Substitutions in a minibinder against Fnr

The starting design was a 70-residue minibinder with four helices, set against Fnr, the bacterial fumarate/nitrate reduction transcriptional regulator.

Target sequence: AIHCQDCSISQLCIPFTLNESELDQLDQIIERKKPIQKGQELFKAGDELRSLYAIRSGTIKSYTITEQGDEQITAFHLAGDLVGFDAITGDQHPSFAQALETSMVCEIPYEILGDLSGKMPKLRQQIMRLMSNEIKGDQEMILLLSKKNAEERLAAFLYNLSTRFS

Starting binder: DPARQIRTIQRMFEAFLPQFAENEDDARRIRDLFRRFMDTPSGDGDDVVTKLKRLSTEDLVAVLAALAAQ

Backbone model:
């Protein structure tokens, strides 16, 4: 198993500000799953909230399905992202998450994460920061889809990606 | 690994394309434009990811417009 301090997703922010003791506690609750293959779903709309998922490698798309059956992508998630925040409000996932390529994720049981964040202010702050980053990304997606012609959307898409790769 | 990053960009683009192209003709046009951008060498030999990091949104619009005009 890979420990958080040895993990390539150290830029995830959850382990970034944590001391050795806090990292050990987080390590004990994280479930390292087998690879998710292209096309497989991390979760589906309607699934009960059990866990959040940290992306170690690969690419996950988040989307909803309209009443007409059309897919509406809301976000792309890369290494360092935490996925599933939108399920917290209703204790159920309102969206789908699907791998676009073989992806490695860490499953983090939500109830236990909640308990730890109540005891570890730095962990709580990092979770809030990750939520805030997702809101910012969602707002950028809304602007891209609502305000741009196709060429401008391509430019905004490319620009956004440039800020996400080191 | 630049090659892996390029593949990631391509996968994301292909997944996202239906949401910003109005029809199949538009999709083909935008896919061609994307391909030409990704294949265009930098004058300095930089890979496409390095090139992207240097460009503002306005720069990208201008580059894409120039490619579309060819």
């Amino acid at each position: 198993a890979i420990h958080c301090q040895d993990c390539s997703i150290s830029q995830l922010c959850i382990p970034f500000t944590l001391n050795e003791s806090e990292l050990d506690q987080l390590d004990q609750i994280i479930e390292r799953k087998k690879p998710i293959q292209k096309g497989q779903e991390l979760f589906k709309a309607g699934d009960e909230l059990r866990s959040l998922y940290a992306i170690r490698s690969g690419t996950i798309k988040s989307y909803t399905i309209t009443e007409q059956g059309d897919e509406q992508i809301t976000a792309f998630h890369l290494a360092g992202d935490l996925v599933g925040f939108d399920a917290i409000t209703g204790d159920q996932h309102p969206s789908f998450a699907q791998a676009l390529e073989t992806s490695m994720v860490c499953e983090i049981p939500y109830e236990i994460l909640g308990d730890l964040s109540g005891k570890m202010p730095k962990l709580r702050q990092q979770i809030m920061r990750l939520m805030s980053n997702e809101i910012k990304g969602d707002q950028e997606m809304i602007l891209l889809l609502s305000k741009k012609n196709a060429e401008e959307r391509l430019a905004a898409f490319l620009y956004n990606l440039s800020t996400r790769f080191s | 690994d630049p090659a892996r990053q390029i593949r990631t960009i391509q996968r994301m683009f292909e997944a996202f394309l239906p949401q910003f192209a109005e029809n199949e003709d538009d999709a083909r046009r935008i896919r061609d434009l994307f391909r030409r951008f990704m294949d265009t060498p930098s004058g300095d030999g930089d890979d496409v990811v390095t090139k992207l990091k240097r460009l503002s949104t306005e720069d990208l619009v201008a580059v894409l417009a120039a490619l579309a005009a060819q």

All structures and outcomes here came from computation, and none was checked by experiment.

The binder's first helix laid M12, F13 and F16 around the target's F157, while its other helices covered the target helix running through L154, A155 and L158. At the edges, binder R11 and R29 formed salt bridges with target E101 and E151. Each candidate was made from, and compared with, the best design so far, called the parent. Substitutions always refer to the binder, and the residues they touch to the target.

Candidate 1 was F20E + K53S. F20 had packed on R153, and K53 had lain against F165 and S166, hydrogen bonding to their backbones. The pair ranked far worse. E20 made only a backbone hydrogen bond to R153, S53 hardly reached S162, and binder F16 lost F76 and M141. Lost packing at both sites probably contributed.

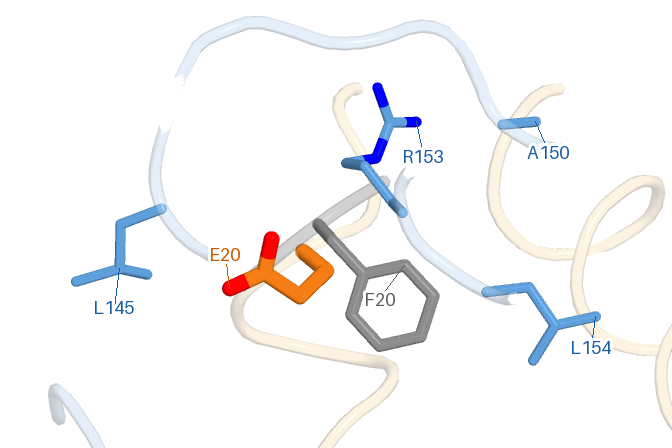
F20E near target L145, A150, R153 and L154, with the old side chain gray, the new one orange and target residues blue. Dashes in these pictures mark polar contacts in a single prediction; the text goes by what most predictions agree on, which may be fewer bonds.

Candidate 2 was L33M + L60W. L33 had touched L154, and L60 had covered A155, L158 and Y159. This design was predicted to bind worse. M33 added E151 and W60 kept the same partners, but binder K53 lost its bond to S166. The bulky tryptophan may have shifted the fit, though the contacts gave no clear explanation.

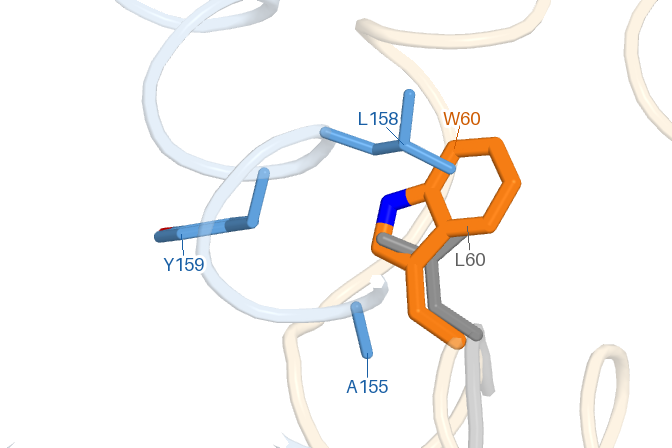
L60W beside target A155, L158 and Y159.

Candidate 3 was Q19L + F37I. Q19 had packed on Q72 and I73 and hydrogen bonded to the I73 backbone, while F37 had rested on L158. The changes were expected to reduce affinity. I37 still met L158, but L19 traded the strand for M141. Leucine's side chain cannot hydrogen bond, which may have loosened this edge.

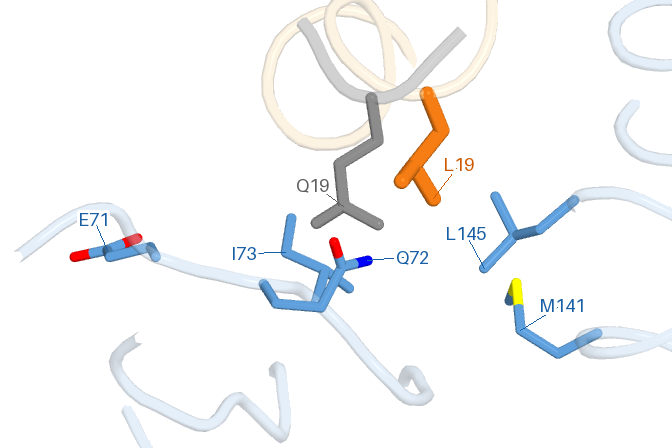
Q19L with target E71, Q72, I73, M141 and L145.

Candidate 4 was D26I + L55E. D26 had only grazed A150, and L55 had only grazed Y159. The ranking stayed about the same, and the parent was kept. Both replacements remained just as peripheral, which probably explained why charge and hydrophobicity could be exchanged so freely.

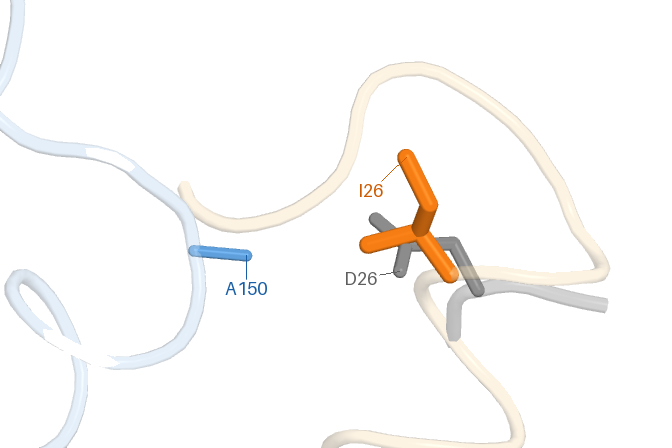
D26I near target A150.

Candidate 5 was I9F + L64Y. I9 had packed on L161 and F165, and L64 on L154 and A155. A much weaker binder was expected. F9 kept only L161, Y64 found no stable partner, and binder K53 lost its backbone bonds. The aromatic rings were probably too large for spaces that had suited aliphatic side chains.

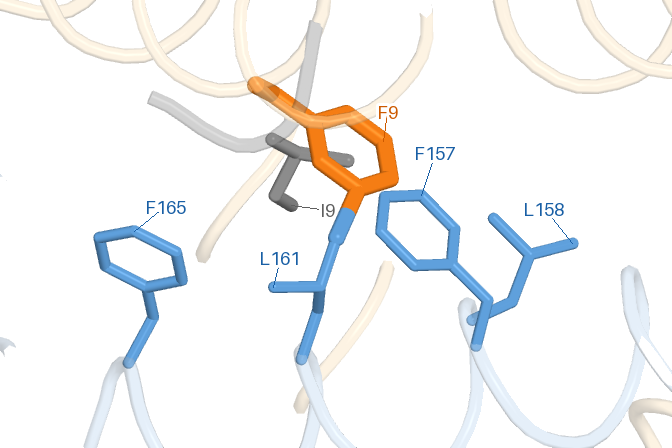
I9F among target F157, L158, L161 and F165.

Candidate 6 was I30V + L33K. I30 had sat on A150, and L33 on L154. It ranked worse than the parent. V30 moved to L154, while K33 left that leucine for a salt bridge with E151. The new ion pair apparently did not repay the loss of hydrophobic bulk.

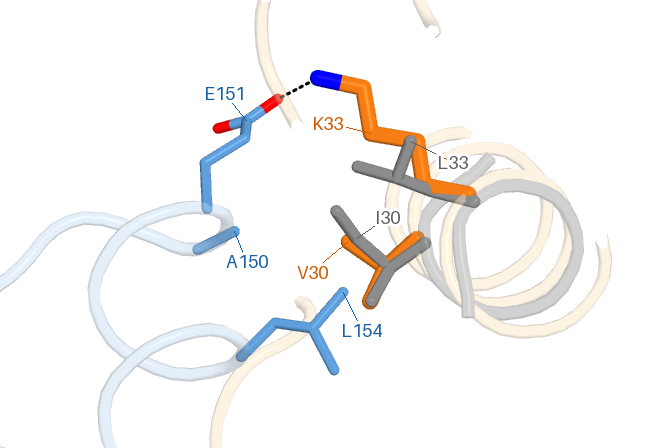
I30V and L33K beside target A150, E151 and L154.

Candidate 7 was Q5S + M12K. Q5 had touched F165, and M12 had nestled among T59, F76, F157 and L161. Predicted binding was far worse. The binder could no longer be placed reliably, so its contacts were unreadable. A charge in the largely hydrophobic pocket around position 12 was the likeliest cause.

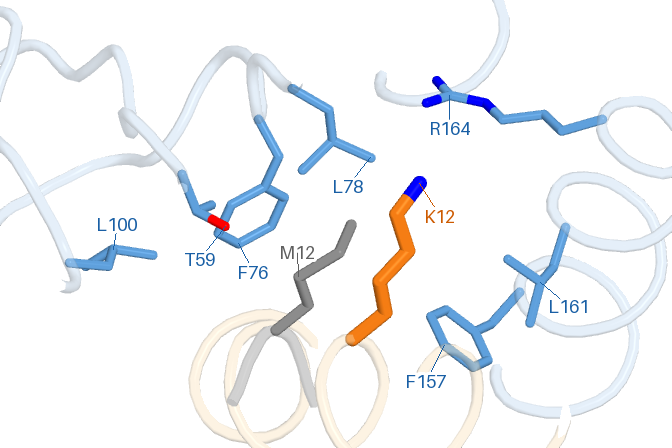
M12K with target T59, F76, L78, L100, F157, L161 and R164.

Candidate 8 was R11Y + Q19F. R11 had formed the salt bridge with E101, and Q19 the hydrogen bond to I73. Together they were expected to reduce affinity sharply. Y11 still lay on E101, and F19 spread over E71, Q72 and I73, but both polar links were gone. Ring packing seemed a poor replacement for them.

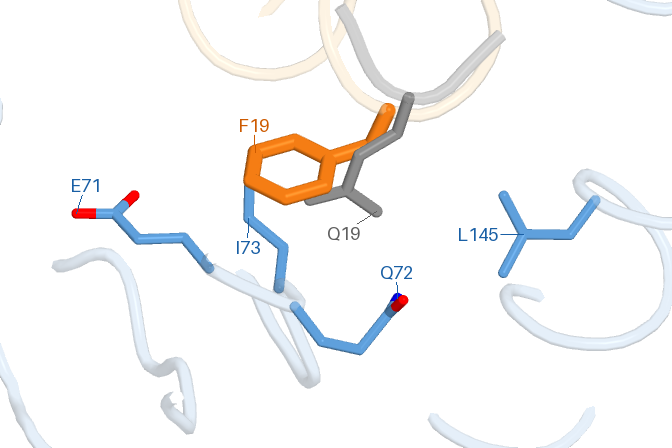
Q19F beside target E71, Q72, I73 and L145.

Candidate 9 was M12K + K53R. M12 had filled the pocket by F76 and F157, and K53 had bonded to the backbone of F165 and S166. This one ranked far worse. Again no trustworthy binding pose emerged. The same result with a different companion strengthened the suspicion against K12 and said little about R53.

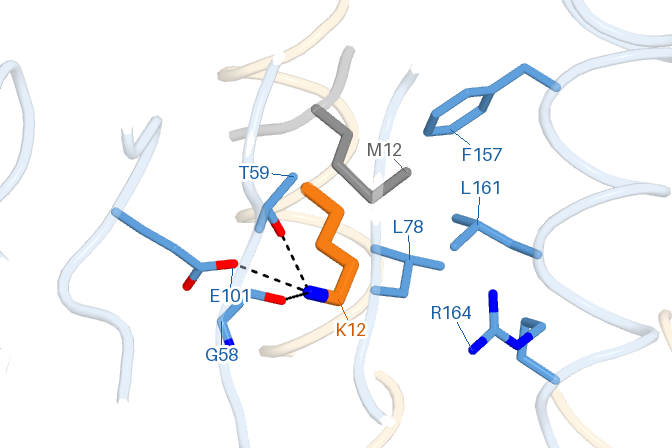
M12K with target G58, T59, L78, E101, F157, L161 and R164.

Candidate 10 was T8F + L52E. T8 had packed on F165, and L52 on L158. The design was predicted to bind much worse. F8 added L78 and L161, and E52 added S162, but the bonds from binder Q19 to I73 and K53 to S166 disappeared. A carboxylate against L158 was probably costly, although crowding by F8 was also possible.

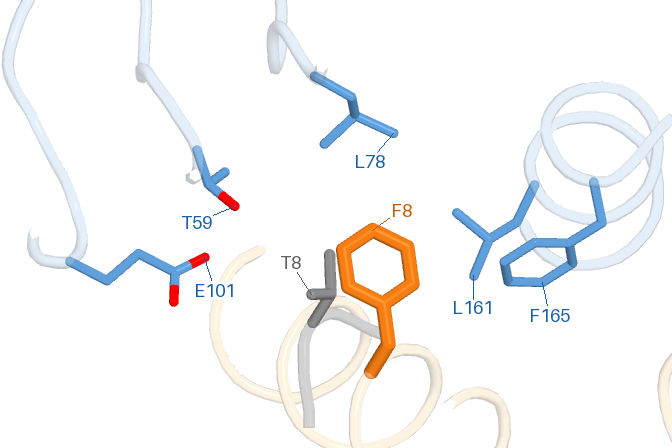
T8F among target T59, L78, E101, L161 and F165.

Candidate 11 was F20L + L60I. F20 had leaned on R153, and L60 on A155, L158 and Y159. The result ranked better and became the parent. L20 kept R153 and also reached L154, while I60 retained leucine's partners. The smaller side chain at 20 may have fitted the target helix more closely, but neither substitution was tested alone.

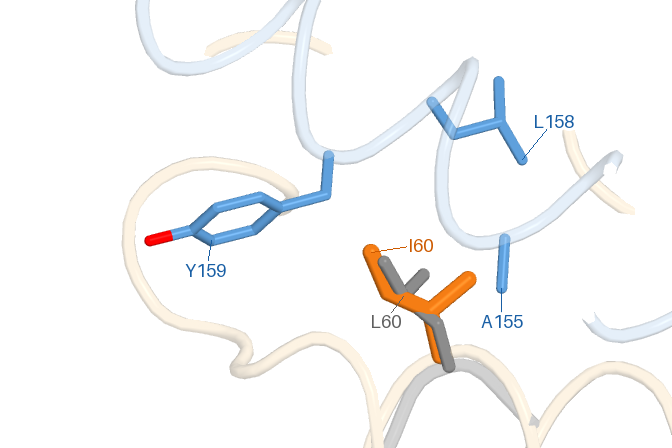
L60I against target A155, L158 and Y159.

Candidate 12 was K53Q + T57E. In the new parent, K53 had packed on S162 and S166 and bonded to the F165 backbone, while T57 had just brushed A155 and Y159. The pair was expected to enhance affinity and was carried forward. Q53 hydrogen bonded to the backbones of S162 and F165. E57 formed a salt bridge with K147 and packed on A156 and Y159. Either could have helped, since both added polar links while the hydrophobic center stayed intact.

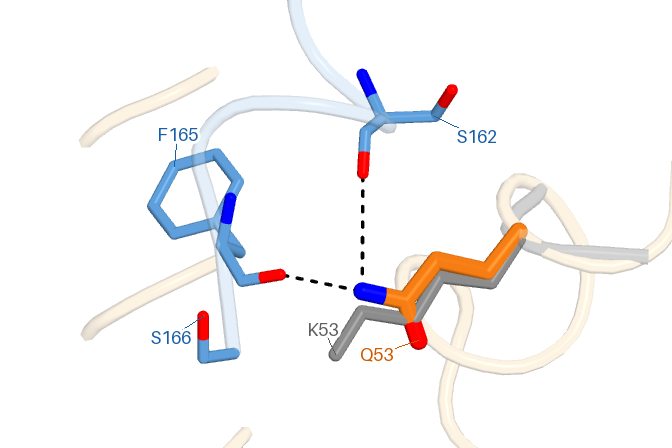
K53Q beside target S162, F165 and S166.

Candidate 13 was Q5E + L64I. Q5 had rested on F165, and L64 on L154 and A155. Predicted affinity was essentially unchanged, so the parent stayed. E5 and I64 kept those partners, and I64 added E151. Similar size probably preserved the fit at both sites.

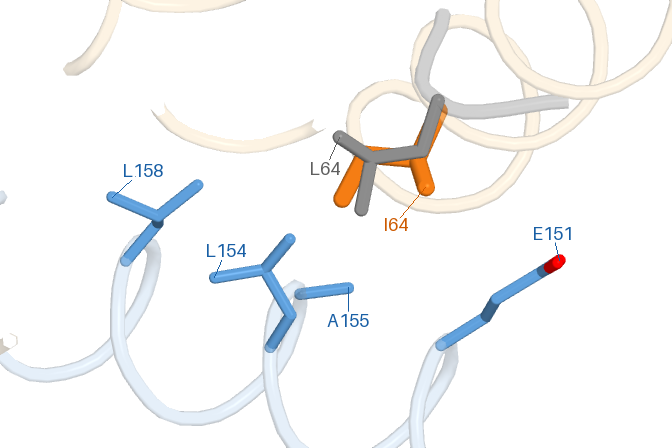
L64I near target E151, L154, A155 and L158.

Candidate 14 was I30R + I60A. I30 had packed on A150 and E151, and I60 on A155, L158 and Y159. This was expected to be a far weaker binder. R30 only skimmed the surface, making no salt bridge with E151, and A60 kept just A155. Both changes probably left hydrophobic surface poorly covered.

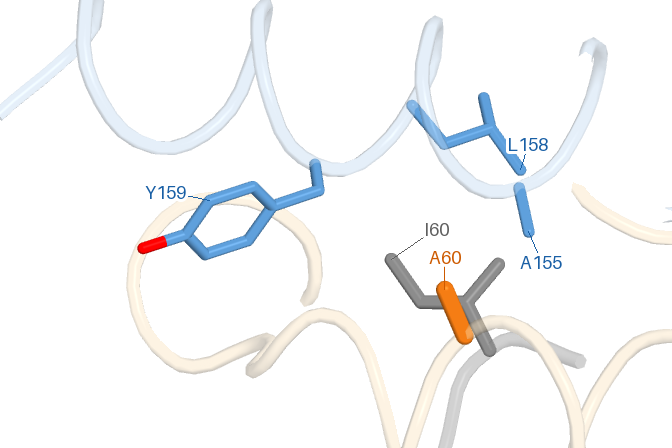
I60A beside target A155, L158 and Y159.

Candidate 15 was M12P + L20I. M12 had touched T59, F76, F157 and L161, and L20 had packed on R153 and L154. It ranked about level with the parent, which was retained. P12 held only F76 and F157, while I20 packed on A150, L154 and F157. Proline usually strains a helix, so this was surprising. Its nonpolar ring may have sufficed, or I20 may have offset a loss.

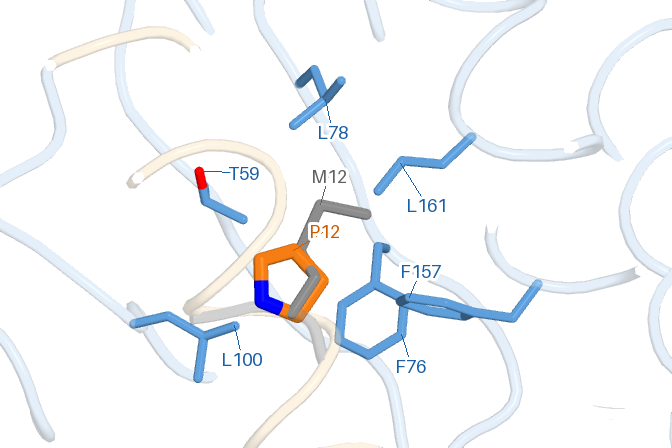
M12P with target T59, F76, L78, L100, F157 and L161.

Candidate 16 was Q53N + S56I. Q53 had bonded to the backbones of S162 and F165, and S56 had scarcely met Y159. The ranking was far worse. N53 lost those bonds, probably because its shorter side chain could not reach. I56 packed on Y159 and S162, but neighboring E57 lost A156 and Y159, suggesting some displacement.

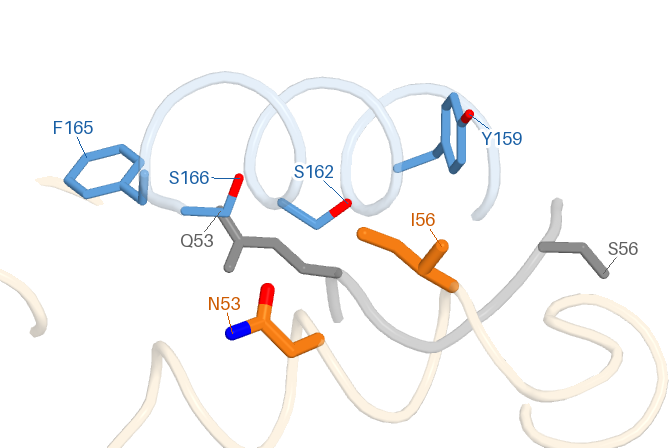
Q53N and S56I near target Y159, S162, F165 and S166.

The best design was candidate 12, carrying F20L + K53Q + T57E + L60I. It ranked far better than the start, and its interface was predicted with confidence.

Final binder: DPARQIRTIQRMFEAFLPQLAENEDDARRIRDLFRRFMDTPSGDGDDVVTKLQRLSEEDIVAVLAALAAQ

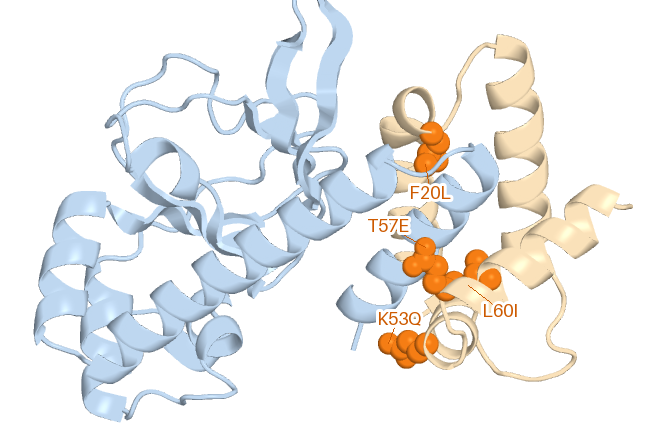
The final complex, with the target pale blue, the binder pale orange and the side chains that differ from the start as orange spheres.

For this target, the predictions favored a hydrophobic center with polar links at its edges. Binder M12 and the never-varied F13, F16 and F34 covered the surface around target F76, L154, F157 and L158. Medium-sized aliphatic side chains suited binder positions 9, 20, 30, 52, 60 and 64. At the edges, the favored design paired binder R11 with target E101 and binder E57 with target K147, and used glutamines at 19 and 53 to reach the target backbone.

Because substitutions came in pairs, the cautions remained inferences. The predictions argued against lysine at 12, charges at 20, 30, 33 or 52, large rings at 9, 60 or 64, alanine at 60, short side chains at 53, and hydrophobic replacements for Q19.